Substitutions in a minibinder against a Lactococcus HRDC domain protein

The target was an HRDC domain-containing protein from Lactococcus formosensis, possibly one domain of a longer chain. Its site combined helices and loops, with many nonpolar side chains, a proline-rich stretch and a few charged groups.

Target sequence: MNRGLLKMRRLSGGCFAFGLSGDGLAHLLNPKPLLAQPPEFSRADILRFEQELTLFEQLRVWRSHATRRLRERYLGLQVFEVATNFILKRIAHERPHTMEDLDDYGLSEEVLKNYGKEILELIHEAD

Starting binder, 63 residues: SLMEELIRLVEESDFPPEVKEVLIKAIRYDFTGNEELARQISALVEENPGNPWIDAFRKFNRL

Computed backbone of the complex, before any changes:
Amino acid sequence: MNRGLLKMRRLSGGCFAFGLSGDGLAHLLNPKPLLAQPPEFSRADILRFEQELTLFEQLRVWRSHATRRLRERYLGLQVFEVATNFILKRIAHERPHTMEDLDDYGLSEEVLKNYGKEILELIHEAD
Amino acid sequence: SLMEELIRLVEESDFPPEVKEVLIKAIRYDFTGNEELARQISALVEENPGNPWIDAFRKFNRL
Repeated sequence: MNRGLLKMRRLSGGCFAFGLSGDGLAHLLNPKPLLAQPPEFSRADILRFEQELTLFEQLRVWRSHATRRLRERYLGLQVFEVATNFILKRIAHERPHTMEDLDDYGLSEEVLKNYGKEILELIHEAD
Repeated sequence: SLMEELIRLVEESDFPPEVKEVLIKAIRYDFTGNEELARQISALVEENPGNPWIDAFRKFNRL
């Protein structure tokens, strides 16, 4: 078996949570002068990053499940067509608490109607 | 598109060029799921040992 494929699965499984996590997105939207080296993160920052990653992984599990169900109507549906990693990372970082808030993330009306409450339950459980 | 806007922000940033390349590919991967990008990211990380920004990327992405 090709070792590159195993490496890619780990990379795709969560290796970009901090590369374009909430902190990465906030930096790109409101850039500050870069230091010569990355800043050291506090223990509280590290805990917050781990909590964000945990919710992101739970959302990925939800996405796999939802995609399987939706394939009954949409042959060949891909998981990124249900929700991109970008959308899931934003949700994991910002933790919208209402359907109104969740509506702003770019999920389709069908996904919101069928799964919006389930997504909100995942967010509440992660609190 | 939002992906292209984020890429432009990275291009305009003060990140070193090798860091920009990793981040741009990571953004494209997060929007598309293209597995070739994951291979390219892994190669770039291996080609830049000792770069403190890329080492932080490895650490926080559990590579």

Every complex described here was a predicted structure, and effects on binding were computed from its interface rather than measured. A script made each design by substituting residues in the parent sequence, meaning the best design up to that point. Initially, binder helices 1 and 2 met the target around L28 and F86, while binder helix 4 lay along target Q37, P38, F41 and F49.

1. The first design changed L to I at position 9 and W to M at position 53. In helix 1, L9 had touched target L28, and in helix 4, W53 had rested against target L34, Q37 and P38. Predicted binding was weaker, so the starting sequence remained the parent. The binder could not be placed reliably. Losing the broad tryptophan ring was a plausible cause, though neither substitution was isolated.

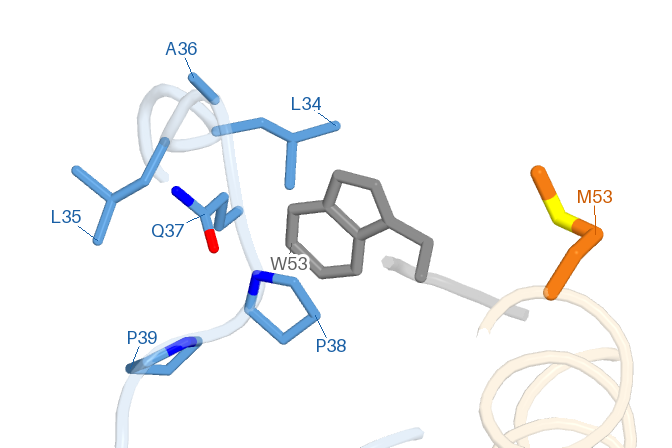
W to M at position 53, overlaid on the parent's pose, with the old side chain gray, the new one orange and target L34 to P39 blue. Dashes in these pictures mark polar contacts in a single prediction; the description keeps to bonds found in a majority of the models.

2. L to M at position 6 was paired with K to L at position 25. L6, in helix 1, had contacted target F86, while K25, in helix 2, had no consistent partner. The design came out ahead in the prediction and became the parent sequence. M6 reached target M8 as well as F86, perhaps because methionine is longer and more flexible. The binder shifted, bringing its R62 against target L53 and giving up contacts with target L34 and G19.

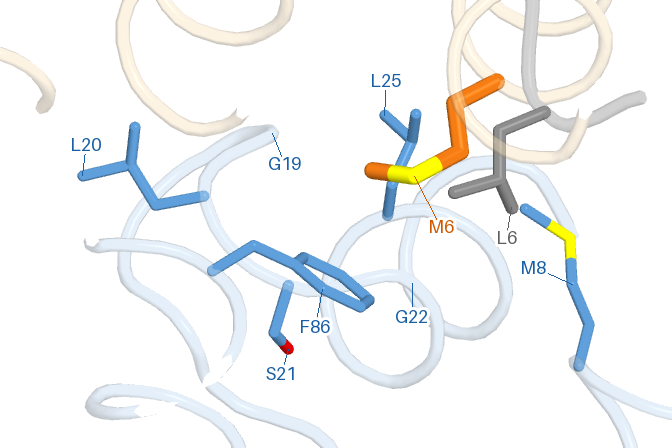
L to M at position 6, with target M8, L25 and F86.

3. F to L at position 31 replaced a helix 2 ring that had lain against target F86. The substitution was predicted to impair binding and was dropped. L31 still touched F86, and binder R62 gained a salt bridge to target E57. An aromatic ring probably covered the target phenylalanine better than the smaller leucine could.

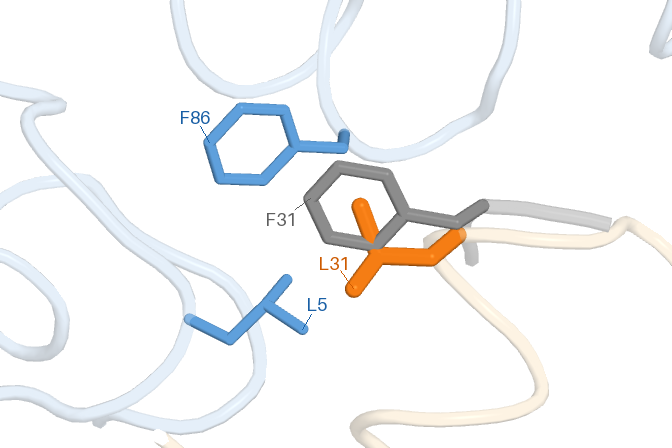
F to L at position 31, with target L5 and F86.

4. F to I at position 31 came with A to R at position 56. F31 had touched target F86, and A56, in helix 4, target F18 and P38. Predicted binding was much weaker, and neither was kept. In a shifted pose, I31 only grazed target T84, while R56 met target P38 and F41 and hydrogen-bonded to the P39 backbone. These additions may not have made up for the lost aromatic contact, or the charge may have suited its nonpolar neighbors poorly.

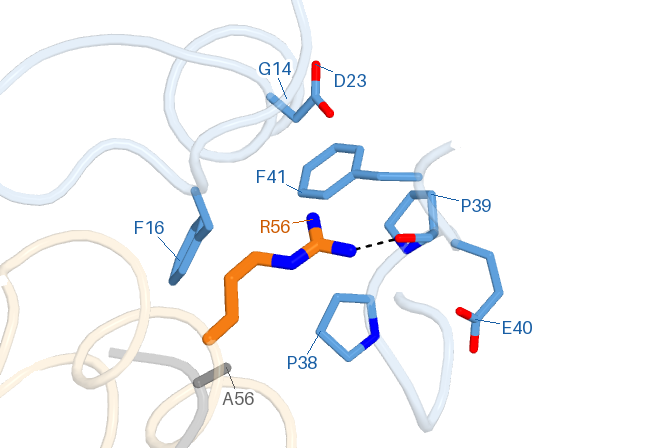
A to R at position 56, with target P38, P39 and F41.

5. This design changed T to W at position 32 and W to F at position 53. T32, in helix 2, had brushed target F80. W53 had contacted target F18, Q37, P38 and P39 and hydrogen-bonded to the A36 backbone. The pair ranked far worse and was discarded, with no dependable pose to inspect. Phenylalanine cannot donate tryptophan's side-chain hydrogen bond, and added bulk at position 32 may also have interfered.

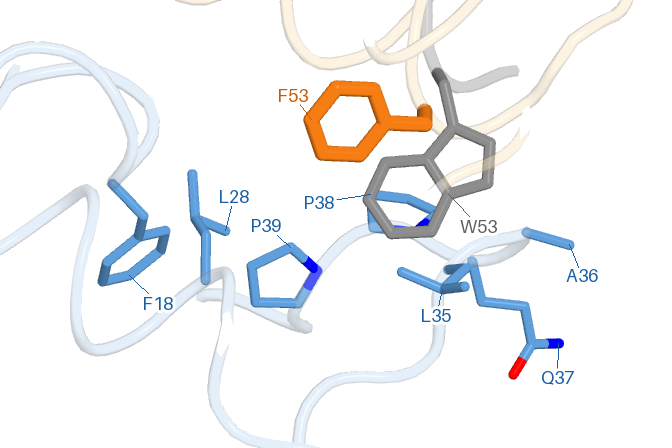
W to F at position 53, with target F18 and L35 to P39.

6. D to S at position 30 accompanied N to I at position 61. D30, in helix 2, had nestled against target N85, F86 and K89, making backbone-to-backbone hydrogen bonds with N85 and F86 and a salt bridge with K89. Loop residue N61 had lightly touched target A17 and K89. Predicted binding was greatly reduced, and the parent sequence stood. No reliable placement emerged. Serine lacks the charge that paired with the target lysine, a likely but unisolated cause.

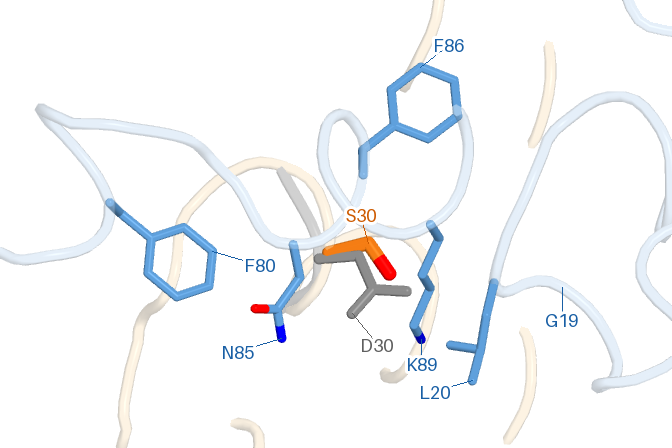
D to S at position 30, overlaid on the parent's pose, with target N85, F86 and K89.

7. Helix 1 received E to K at position 5 and M to L at position 6. E5 had grazed target G4, and M6 had contacted target M8 and F86. The design came out behind in the prediction and was set aside. K5 found no regular partner, and L6 touched target L25 and F86 but not M8. The shifted binder regained contacts with target L20 and L34, apparently without enough benefit to compensate.

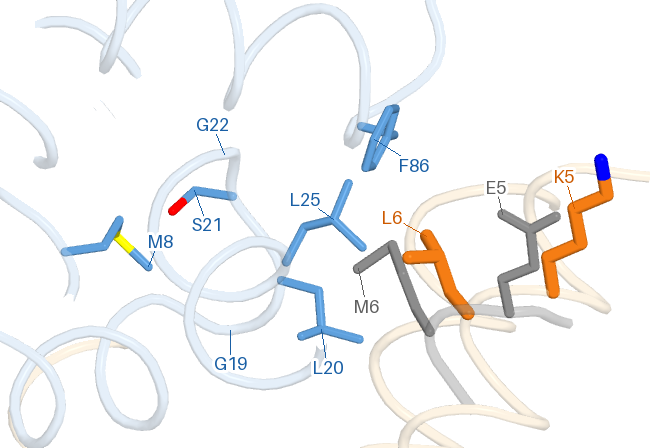
M to L at position 6 and E to K at position 5, with target M8, L25 and F86.

8. M to L at position 6 was then made alone, again replacing the side chain that lay against target M8 and F86. It ranked worse, so methionine stayed. L6 kept both partners, and a shift brought binder L2 to target M8 and binder F57 to target G19. The contacts did not explain the decline, but this reversal indicated that methionine had contributed to the gain in design 2.

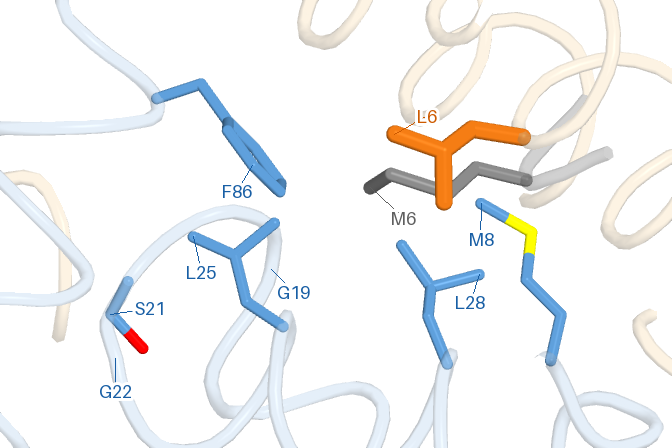
M to L at position 6, with target M8, L25, L28 and F86.

9. F to V at position 31 was combined with R to N at position 62. F31 had rested on target F86, while loop residue R62 had touched target L53 and hydrogen-bonded to target T54. Predicted binding was much weaker, and both were dropped. The pose was uncertain. Each substitution shortened a contacting side chain, and the result agreed with the earlier losses on removing the ring at position 31.

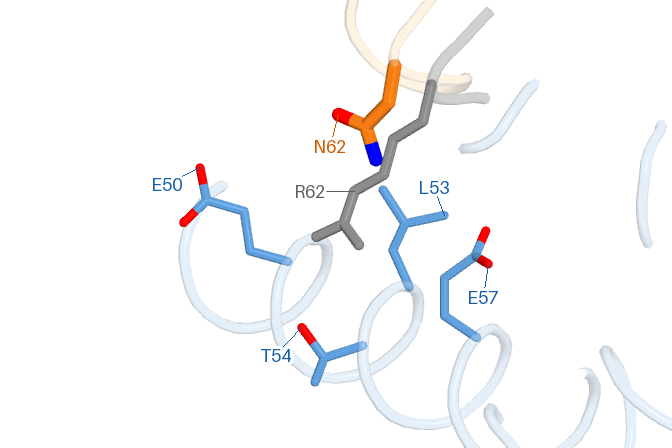
R to N at position 62, overlaid on the parent's pose, with target L53, T54 and E57.

10. The next design changed W to E at position 53 and R to M at position 62. W53 had engaged target F18 and A36 to P39, and R62 target L53 and T54. The pair was predicted to impair binding and was not kept. E53 only skimmed target G13 and F16, as M62 did target R60. The binder moved, gaining contacts through its Y29 and F60 but losing others with target F86, P38 and F41. Charged glutamate was probably a poor replacement for a ring lying against prolines.

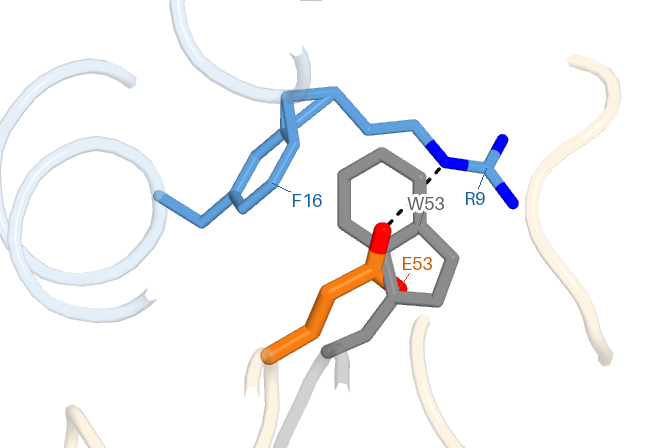
W to E at position 53, with the parent overlaid on the new pose, beside target R9 and F16.

11. E to W at position 5 replaced a helix 1 residue that had made only glancing contact with target G4. Predicted binding was reduced, so glutamate remained. W5 lay against target M8, and the contacts offered no clear reason for the loss. An added nonpolar contact did not guarantee a better design.

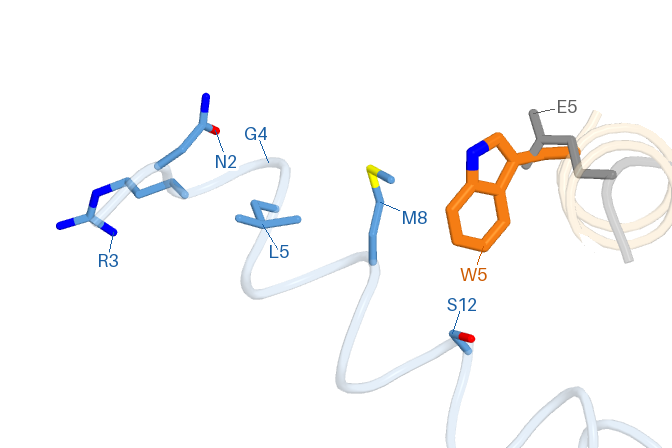
E to W at position 5, with target G4, L5 and M8.

12. D to L at position 30 came with N to R at position 61. D30 had bonded to the backbone of target N85 and F86 and paired with target K89, which N61 had brushed along with target A17. The design fell far behind in the prediction and was discarded. No trustworthy pose was obtained. Removing a negative charge and adding a positive one near the target lysine could both have been unfavorable.

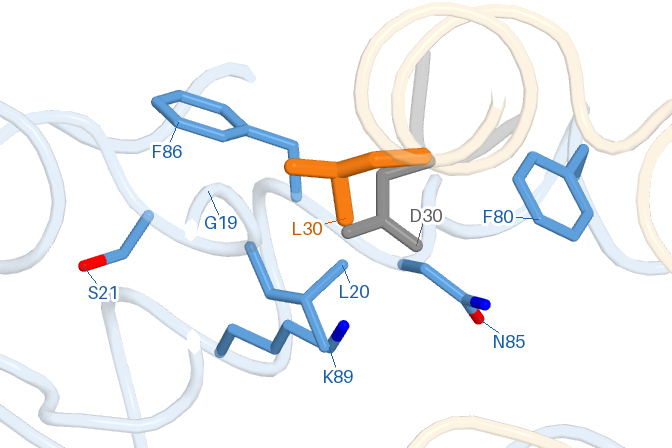
D to L at position 30, overlaid on the parent's pose, with target N85, F86 and K89.

13. L to F at position 23 was paired with A to L at position 56. L23, in helix 2, had touched target F18, and A56 target F18 and P38. Predicted binding was stronger, and both entered the parent sequence. In the shifted pose, L56 met target F41, while F23 had no consistent partner. Binder N61 gained a hydrogen bond to target K89, binder R62 moved from target L53 to E57, and binder F60 left target F41. Leucine may have suited this nonpolar patch better than alanine or arginine, but the credit could not be divided between the substitutions.

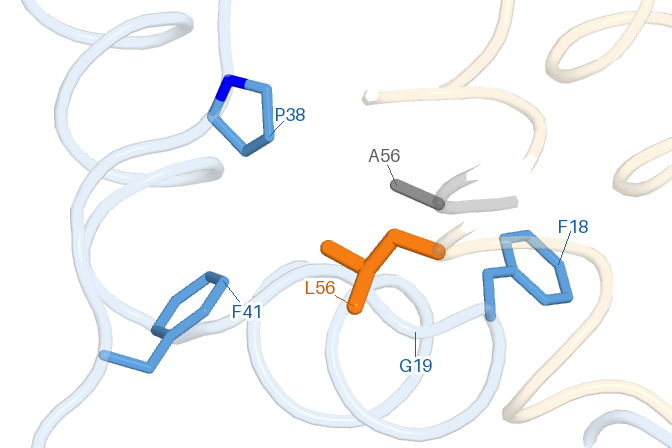
A to L at position 56, with target F18, P38 and F41.

14. L to I at position 9 was made alone, where leucine had lightly touched target L11 and L28. Predicted binding was essentially unchanged, and the parent sequence was retained. I9 grazed target L25 and L28, and binder R62 regained target L53. This marginal contact seemed to tolerate either isomer, pointing toward position 53 as the problem in design 1, although the parent had since changed.

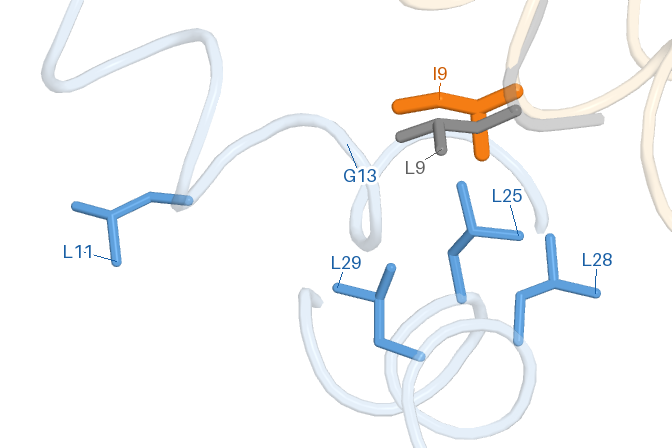
L to I at position 9, with target L11, L25 and L28.

15. P to Y at position 52 replaced a helix 4 proline that had sat against target Q37 and P38. The design ranked far worse, and proline stayed. Y52 touched target P38 and hydrogen-bonded to the P39 backbone. The binder shifted, however, and although its F57 gained target F18, its W53 lost target Q37 and P39. The bulky tyrosine probably unseated the neighboring tryptophan.

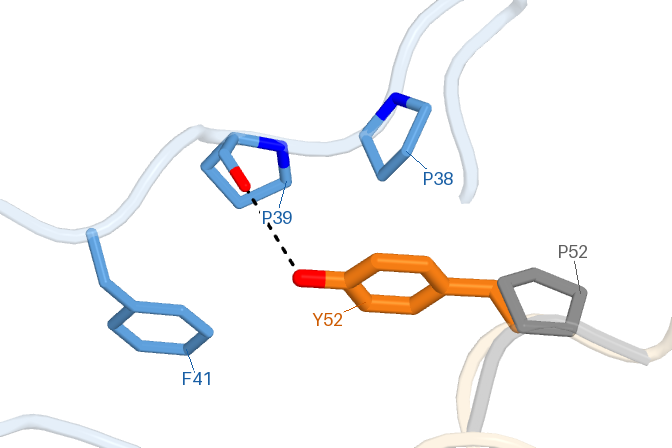
P to Y at position 52, with the parent overlaid on the new pose, beside target P38, P39 and F41.

16. R to S at position 58 altered a helix 4 residue with no persistent target contact. Predicted binding was improved, and the design became the parent sequence. S58 also lacked a partner, but binder Y29 now met target F80, and binder R62 reached target L53 and F56. The effect was presumably indirect, perhaps letting the binder's tail settle against the target helix.

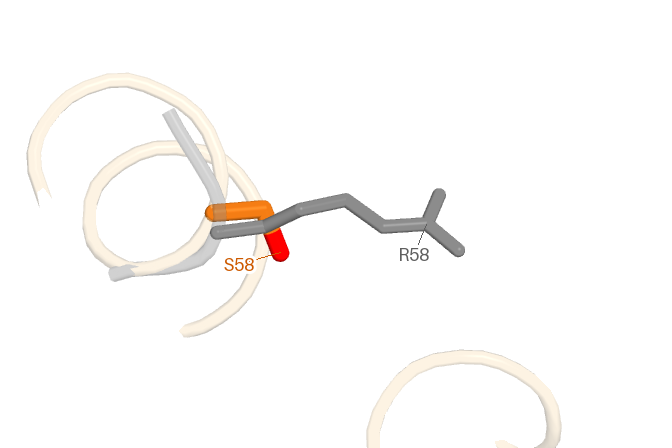
R to S at position 58, with no target residue near enough to be drawn.

Design 16 was the best overall and ranked far better than the start. It carried L to M at position 6, L to F at position 23, K to L at position 25, A to L at position 56 and R to S at position 58.

Final binder: SLMEEMIRLVEESDFPPEVKEVFILAIRYDFTGNEELARQISALVEENPGNPWIDLFSKFNRL

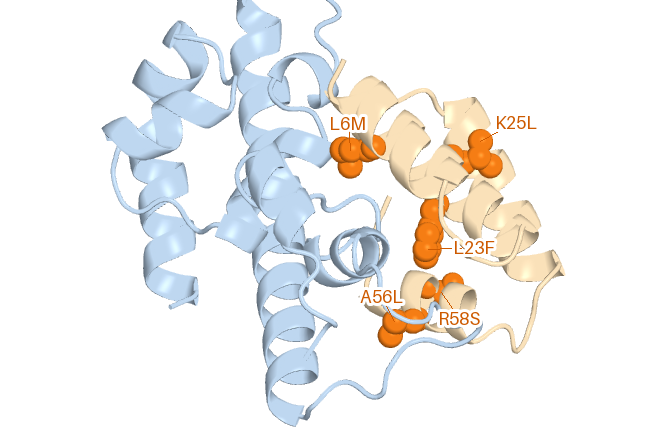
The final complex, with the target pale blue, the binder pale orange and the substituted side chains as orange spheres.

The predictions favored a binder that surrounded target F86 with nonpolar side chains, particularly a flexible methionine at position 6 and an aromatic ring at position 31. Beside them, aspartate at binder position 30 combined backbone hydrogen bonds with a salt bridge to target K89, which binder N61 also engaged. The target's proline-rich loop was best matched by compact P52 and by W53, with its broad ring and hydrogen-bond donor. Nonpolar F23 and L56 of the binder were favored as a pair, ending against target F18 and against target P38 and F41, respectively. Binder R62 laid its long side chain along target L53 and F56 and paired with target E57, with serine preferred nearby at binder position 58.

The predictions disfavored smaller aliphatic residues at binder position 31, tyrosine at 52 and tryptophan at 5. Every design that replaced binder D30, W53, N61 or R62 also ranked worse, although each carried a second substitution.